The starting design was an 81-residue minibinder directed at PilO2, a type 4b pilus protein from Escherichia coli. All structures and effects on binding described here were computed, and none was measured experimentally.

Target sequence: MNPVVLLADPKVNHRVWAACLKWTPVVKKQRVPSHHKHKSHVKPRRLTSLKVTVGSRNSRGKISRLTGTGILTRPERNHYFSLALAFCSWVRNGYGVFRYSDKELLFLASINGQPAVMADLSGNDADVAQKVSLFLAMNEEPPEKWQVVSSLEHPDNWESIITRLSSAD

Starting design: MTAREIEELARRNPAFARVVRRARLAADYVATERASPNARIRITLFVADGRLVVEIEVDELDEDGERVGSVFRFERDLPPQ

Folding the sequences together gives this model.
């Protein structure tokens, strides 16, 4: 199981961005998902876990549910937000590679404005290269083509994702 | 369309065979990366709206012991002809 990556917001105290959530398209579990106030906001389920659920309409009007989960090794009194949901708020069909440490990259991808189940993961250059290749092999490119926000060859800093949220104000 | 019909088309049409291989890749990904070792997995291939669809149903227990169903869905355009 990949560990959750926690990144402190550079401007807002006690705001923490969570990456590497496991995104699962849930069908049979009938508990009512909570759509918290901020669309990227993640509600802690327990002292040691995060859970967020998003609903959307597909092109046929059907409602689907996508649940992101992750384990916190040290839960604290912070406000947790999904970095993948932030990315998806301004990328409808696309992906990006982001640096958050000297040796580790994040792969984020959006399909129809929702986190791709094969993305929201961390790894070295080779790990991410393999995952990008798999994502492209398995997912149909949309008519408008993938928006490539950043690449393995030119990764952006992870903070660029949240800077774009601020500029929308 | 049945699994037998899909296999027959793949034998006759290399472009269709490539689409089927990518559907198998999706099933392998779900089985190895997403499903727990004790999960029940059902794979359904069918054609809808000119697209080959693979749905992978995963039935497993979560960390609370509750039954959880998931449906992973991947689609690709069929080649012309």
């Amino acid at each position: 199981m990949n560990p959750v990556v926690l990144l402190a917001d550079p401007k807002v105290n006690h705001r923490v961005w969570a990456a590497c959530l496991k995104w699962t398209p849930v069908v049979k579990k009938q508990r009512v998902p909570s759509h918290h106030k901020h669309k990227s906001h993640v509600k802690p389920r327990r002292l040691t876990s995060l859970k967020v659920t998003v609903g959307s309409r597909n092109s046929r009007g059907k409602i689907s549910r996508l649940t992101g989960t992750g384990i916190l090794t040290r839960p604290e009194r912070n406000h947790y937000f999904s970095l993948a949901l932030a990315f998806c708020s301004w990328v409808r069909n696309g992906y990006g590679v982001f640096r958050y440490s000297d040796k580790e990259l994040l792969f984020l991808a959006s399909i129809n404005g929702q986190p791709a189940v094969m993305a929201d993961l961390s790894g070295n250059d080779a790990d991410v290269a393999q995952k990008v290749s798999l994502f492209l092999a398995m997912n149909e490119e949309p008519p408008e083509k993938w928006q490539v926000v950043s690449s393995l060859e030119h990764p952006d800093n992870w903070e660029s994702i949240i800077t774009r949220l601020s500029s929308a104000d | 369309m049945t699994a037998r019909e899909i296999e027959e088309l793949a034998r006759r049409n290399p472009a269709f065979a490539r689409v089927v291989r990518r559907a198998r890749l999706a099933a392998d990904y779900v089985a190895t990366e997403r499903a727990s070792p004790n999960a029940r997995i059902r794979i359904t291939l069918f054609v809808a709206d000119g697209r080959l669809v693979v749905e992978i149903e995963v039935d497993e227990l979560d960390e609370d012991g509750e039954r959880v169903g998931s449906v992973f869905r991947f689609e690709r355009d069929l080649p012309p002809q």

The binder met the target mainly through its second helix and third strand. The helix laid Arg22, Leu25 and Tyr29 against a target patch comprising Val117, Met118, Leu134, Ala137 and Met138, while the binder's Arg34 hydrogen-bonded to the target's Trp23, Thr24 and Val117. The strand paired backbone to backbone with the target's Pro25, Val27 and Lys28, and several salt bridges surrounded these contacts.

## Trial 1: Ala26

The first mutation put glutamine in place of Ala26, a residue of the binder's second helix that just grazed the target's Met138. The modelled interaction became far weaker, and the starting design remained the parent sequence. No reliable pose emerged, possibly because a long polar side chain could not fit so close to the methionine.

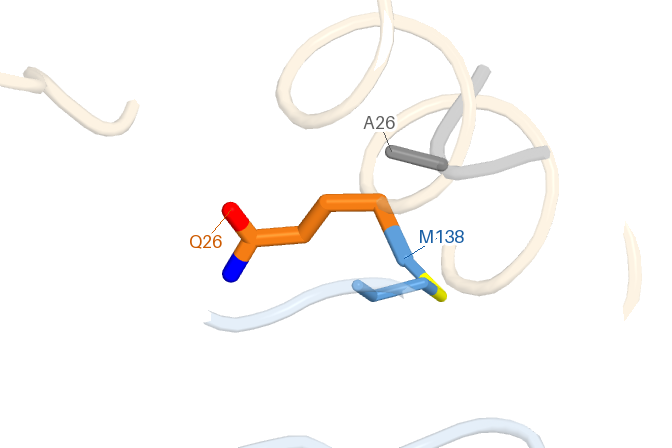
Glutamine (orange) in place of Ala26 (gray), with the target's Met138 (blue). Dashes in these pictures mark polar contacts in a single prediction; the discussion ignores those that don't recur across predictions.

## Trial 2: Tyr29

Arginine was tried in place of Tyr29, which extended from the same helix to hydrogen-bond with the backbone of the target's Val117 and rest on Met118 and Met138. The variant underperformed badly in silico and was dropped. It could not be placed with confidence, perhaps because a flexible, charged chain was a poor substitute for a rigid ring on this nonpolar surface.

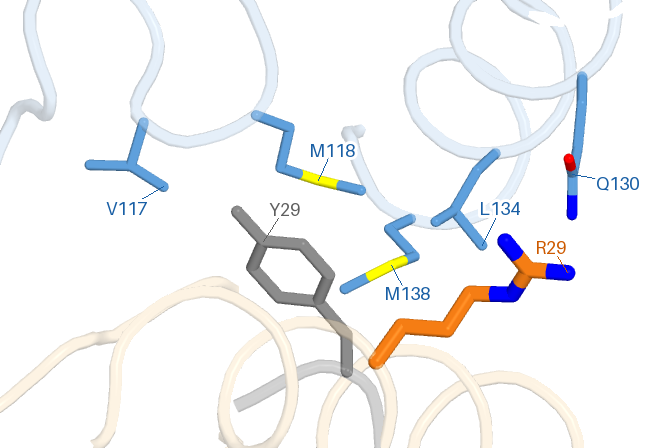
Arginine in place of Tyr29, overlaid on the parent's pose, with the target's Val117, Met118, Leu134 and Met138.

## Trial 3: Phe74

In the binder's third strand, tryptophan was put in place of Phe74, which lay against the target's Met138. This was predicted to destabilize the complex severely and was rejected. The binding mode became uncertain, suggesting that the site had too little room for the larger double ring.

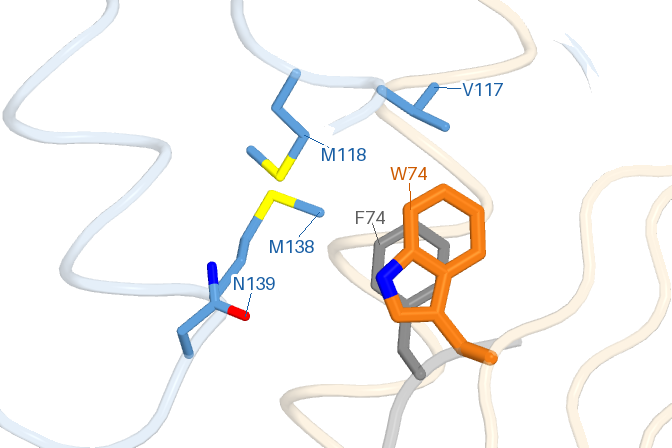
Tryptophan in place of Phe74, with the target's Val117, Met118, Met138 and Asn139.

## Trial 4: Glu33

Glu33, in the binder's second helix, formed a salt bridge with the target's Lys131. With serine in its place, the modelled interaction weakened sharply, so glutamate stayed. No dependable pose was found, but serine presumably lacked both the charge and the reach to engage the lysine.

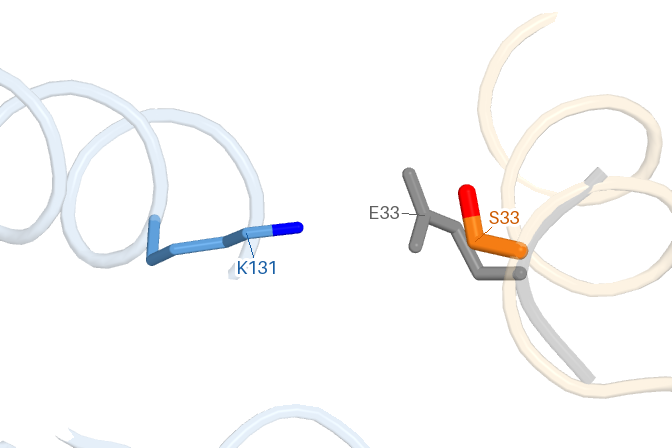
Serine in place of Glu33, overlaid on the parent's pose, with the target's Lys131.

## Trial 5: Arg51

Histidine was placed in the binder's second strand instead of Arg51, which made only marginal contact with the target's Glu140. The variant underperformed in silico and was set aside. Its placement was uncertain, although a shorter, mostly neutral side chain may have given up some attraction to the glutamate.

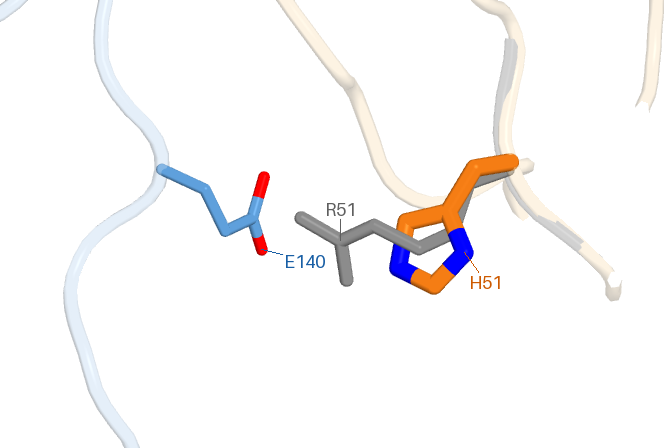
Histidine in place of Arg51, overlaid on the parent's pose, with the target's Glu140.

## Trial 6: Asp49

The next mutation was tryptophan in place of Asp49, a binder loop residue that formed a salt bridge with the target's Arg60. The modelled interaction got much weaker, and the parent sequence was kept. No trustworthy pose remained to inspect; either the lost charge pair or the added bulk could have been responsible.

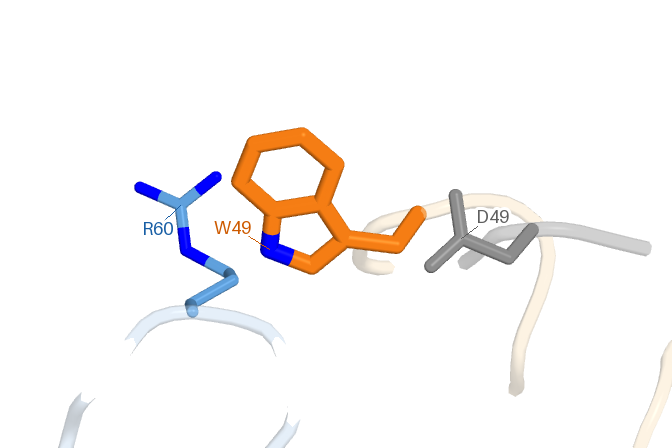
Tryptophan in place of Asp49, with the target's Arg60.

## Trial 7: Gly69

Phenylalanine was tried in place of Gly69, a residue of the binder's third strand whose backbone hydrogen-bonded to that of the target's Val27 and Lys28. The variant outperformed the starting design by a wide margin in silico and became the parent sequence. Phe69 preserved the backbone bonds and laid its ring against both target residues. It probably covered nonpolar surface that glycine had left bare, and may also have steadied the strand, since phenylalanine favors that conformation more than glycine does.

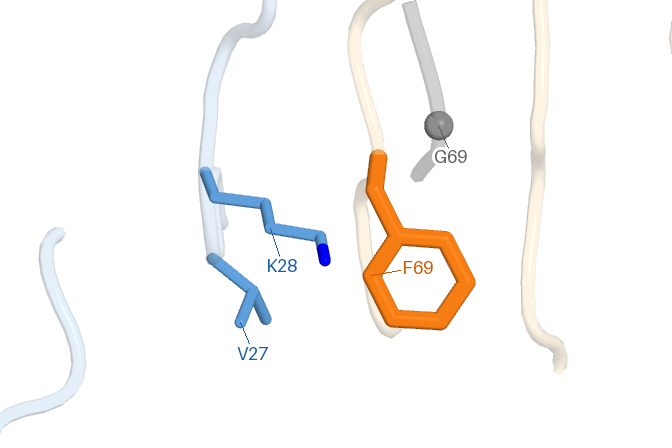
Phenylalanine in place of Gly69, with the target's Val27 and Lys28.

## Trial 8: Arg22

In the binder's second helix, tyrosine was put in place of Arg22, which lay against the target's Ala137 and hydrogen-bonded to its backbone. The modelled interaction was essentially unchanged, and the mutation was not adopted. Tyr22 made the same kinds of contact with the target's Met138 instead. The binder's Ala26 and Phe74 also gained packing, and its Arg76 formed a salt bridge with the target's Glu140, but these additions brought no net predicted benefit.

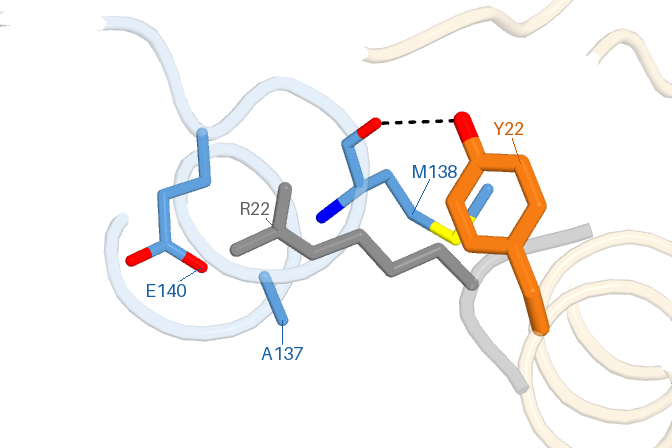
Tyrosine in place of Arg22, with the target's Ala137, Met138 and Glu140.

## Trial 9: Gly65

Gly65, in the binder's third strand, only brushed the target's Val32. Glutamate in its place performed on a par with the parent sequence in silico and was not retained. Glu65 made equally little contact, which probably explained the tolerance, though the binder's Ala26 and Phe74 again picked up packing on the target's Met138 and Met118, respectively.

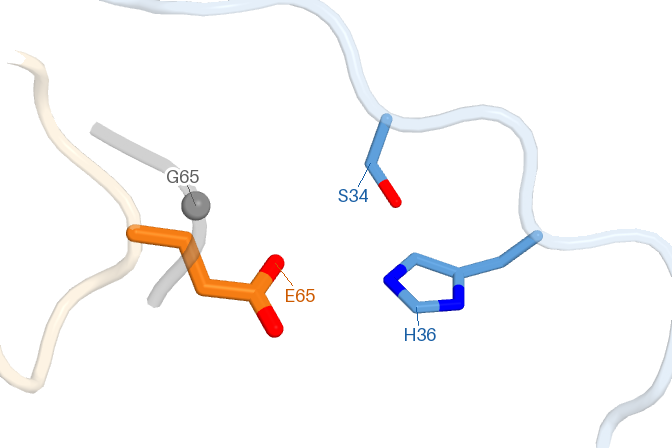
Glutamate in place of Gly65, with the target's Ser34 and His36.

## Trial 10: Val71

Further along that strand, threonine was introduced in place of Val71, which paired with the backbone of the target's Pro25 and leaned on Val27. The mutation was predicted to destabilize the complex and was discarded. Thr71 kept the backbone bond but lost the contact with Val27, while the binder's Phe69 gained one with the target's Gln30. Because threonine is shaped like valine, with a hydroxyl replacing one methyl, the loss pointed to a preference for a nonpolar side chain.

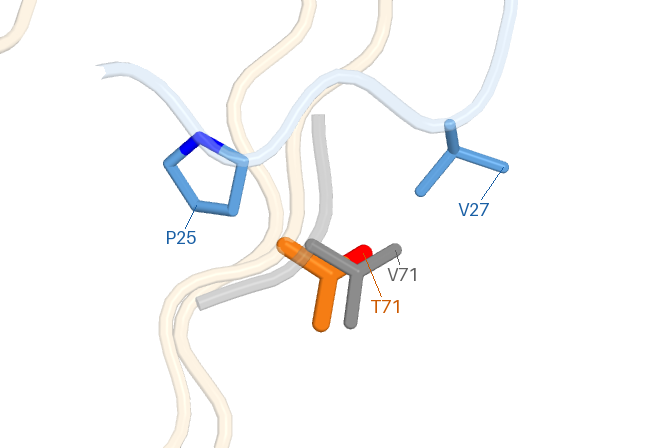
Threonine in place of Val71, with the target's Pro25 and Val27.

## Trial 11: Asp77

Serine was tried in place of Asp77, a third-strand residue of the binder that sat near the like-charged Glu141 of the target. The modelled interaction got stronger, and Ser77 joined Phe69 in the parent sequence. The serine hydrogen-bonded to the target's Glu140 through both backbone and side chain, and the binder's Arg76 came to rest on that glutamate. A neutral hydroxyl probably relieved repulsion from this acidic loop while offering it a hydrogen-bond donor.

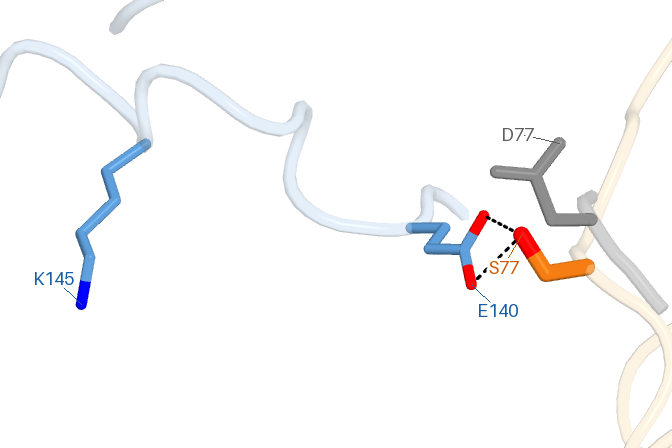
Serine in place of Asp77, with the target's Glu140 and Lys145.

## Trial 12: Phe46

The binder's first strand received isoleucine in place of Phe46, which lightly touched the target's Arg60. In silico, this variant greatly underperformed the parent sequence, which was retained. Ile46 had no persistent target contact, and the binder's Arg22 lost its packing on the target's Ala137. These small differences did not explain so large an effect.

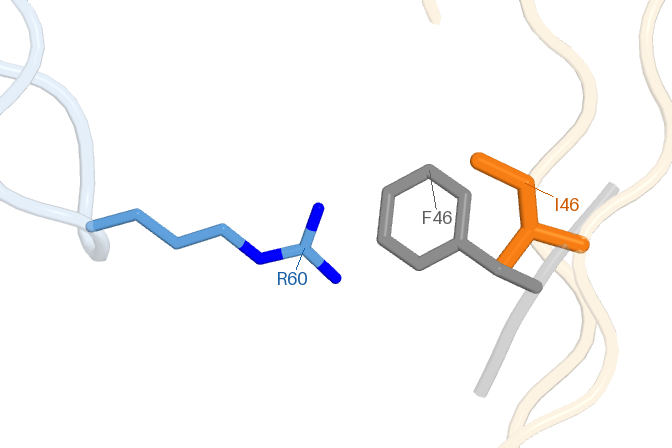
Isoleucine in place of Phe46, with the target's Arg60.

## Trial 13: Leu25

Glutamate was put in place of Leu25, which projected from the binder's second helix onto the target's Leu134 and Met138. The predicted stability of the complex stayed about the same, and leucine was kept. Glu25 merely skimmed Leu134, and the binder's Tyr29, Arg34 and Arg76 also lost contacts. Its Arg22, however, gained hydrogen bonds to the target's Ser133 and packing on Leu134, which may have compensated.

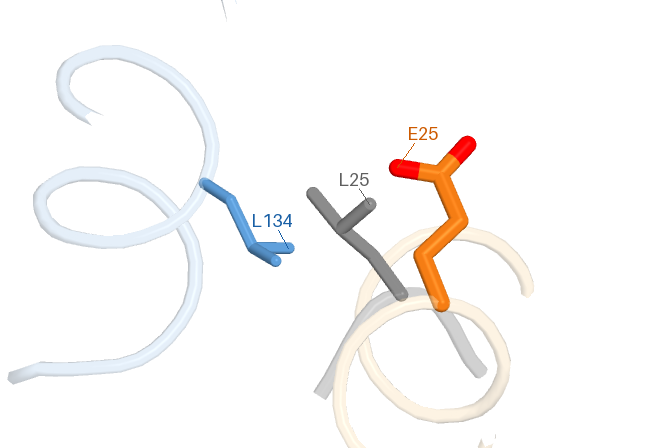
Glutamate in place of Leu25, with the earlier binder overlaid on the new pose and the target's Leu134 shown.

## Trial 14: Arg76

Arg76, in the binder's third strand, hydrogen-bonded to the backbone of the target's Ala137 and lay against Glu140. Serine in its place was predicted to stabilize the complex and was carried forward with Phe69 and Ser77. Ser76 itself hardly reached Glu140, but the binder's Arg22 exchanged its packing on Ala137 for packing on the target's Met138, Asn139 and Glu140. The benefit thus seemed indirect, with the smaller residue freeing space for the other arginine.

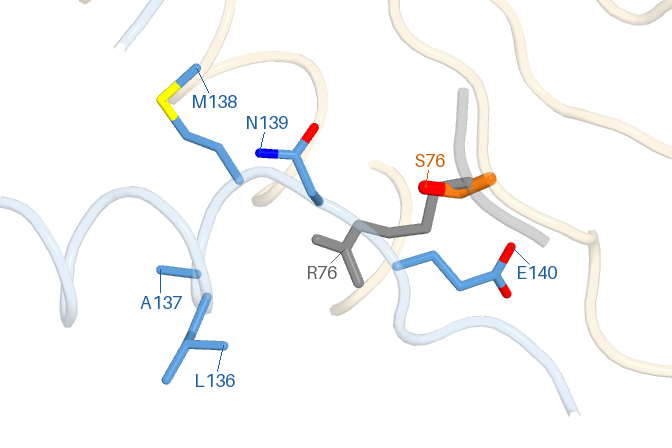
Serine in place of Arg76, with the target's Leu136, Ala137, Met138, Asn139 and Glu140.

## Trial 15: Asp62

In the binder's second strand, glutamate was tried in place of Asp62, which formed a salt bridge with the target's Lys29. The modelled interaction held roughly level, and the parent sequence stood. Glu62 made no lasting target contact. The binder also lost the contacts of its Arg51 with Glu140 and its Glu63 with Met1, while its Phe46 settled against the target's Arg60. The bridge from position 62 therefore appeared dispensable.

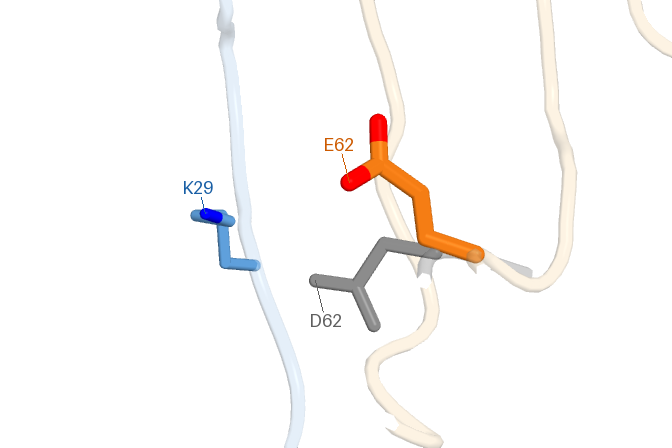
Glutamate in place of Asp62, with the target's Lys29.

## Trial 16: Phe72

Glutamine was put in place of Phe72, whose ring reached from the binder's third strand to the target's Pro25 and Val117. The variant underperformed heavily in silico and was rejected. It yielded no credible pose, probably because a polar amide could not replace the ring between two nonpolar residues.

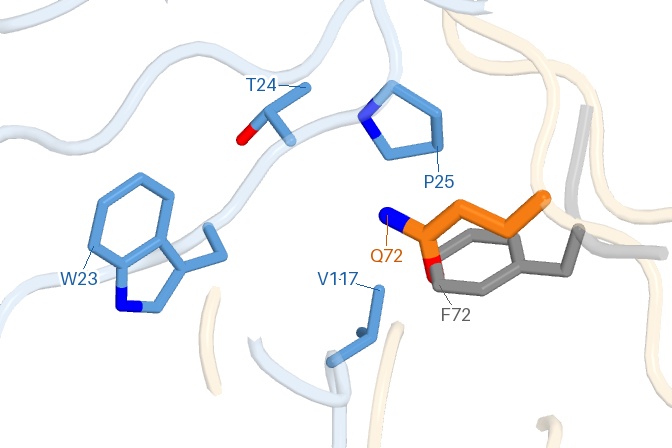
Glutamine in place of Phe72, with the target's Trp23, Thr24, Pro25 and Val117.

## Trial 17: Tyr29

Methionine was tried in place of the binder's Tyr29, which now touched the target's Met118, Leu134 and Met138 and still hydrogen-bonded to the Val117 backbone. The modelled interaction became far weaker, so tyrosine stayed. Met29 retained only the contact with Met118, and several nearby contacts shifted, with the binder's Arg22 leaving the target's Asn139 and Glu140. Together with the arginine result, this suggested that neither a flexible polar chain nor a flexible nonpolar one could match a ring bearing a hydroxyl.

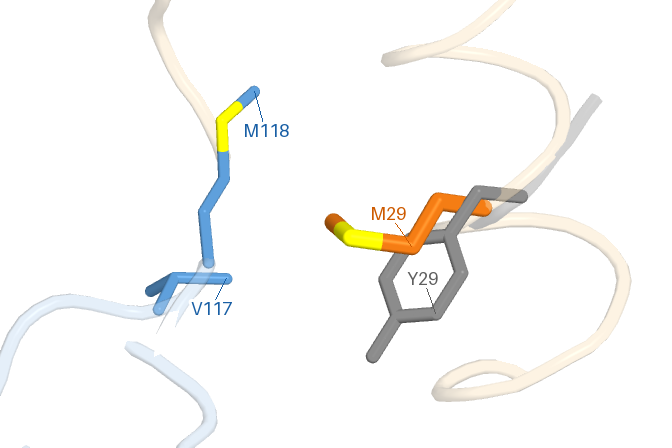
Methionine in place of Tyr29, with the earlier binder overlaid on the new pose and the target's Val117 and Met118 shown.

## The final design and the target's preferences

The best design was the one from trial 14, with phenylalanine in place of Gly69 and serines in place of Arg76 and Asp77. It far outperformed the starting design in silico, and its interface was predicted with confidence.

Final design: MTAREIEELARRNPAFARVVRRARLAADYVATERASPNARIRITLFVADGRLVVEIEVDELDEDGERVFSVFRFESSLPPQ

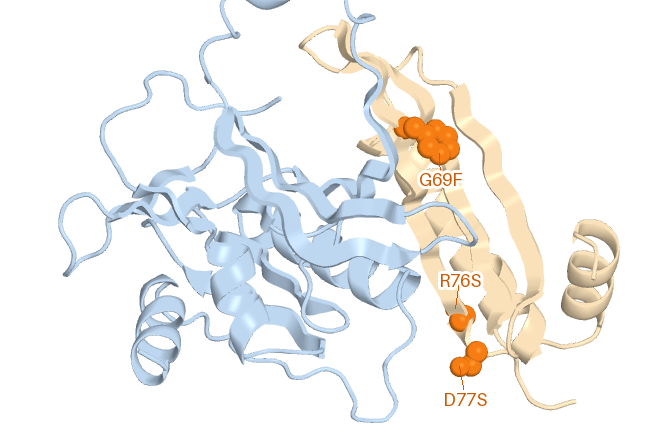
The final complex, with the target in pale blue, the binder in pale orange and the side chains that differ from the start as orange spheres.

The predictions favored a binder strand paired with the target's Pro25, Val27 and Lys28 and furnished with nonpolar side chains: Phe69 over Val27 and Lys28, Val71 on Val27, and Phe72 against Pro25 and Val117. At the target's Met118 and Met138 patch, they favored tyrosine at binder position 29, hydrogen-bonded to the Val117 backbone, with a small residue at 26 and phenylalanine rather than tryptophan at 74. Beside the target's Glu140, they preferred small, neutral serines at 76 and 77, leaving room for the binder's Arg22.

The predictions also supported keeping the binder's Glu33 opposite Lys131, Asp49 opposite Arg60 and Arg51 near Glu140, as well as Phe46, whose role remained unclear. Binder positions 22, 25, 62 and 65 each tolerated the one substitution tried. The features to avoid, by these predictions, were polar side chains at 71 and 72, flexible replacements for Tyr29, extra bulk against Met138, and an acidic residue at 77 facing the target's glutamates.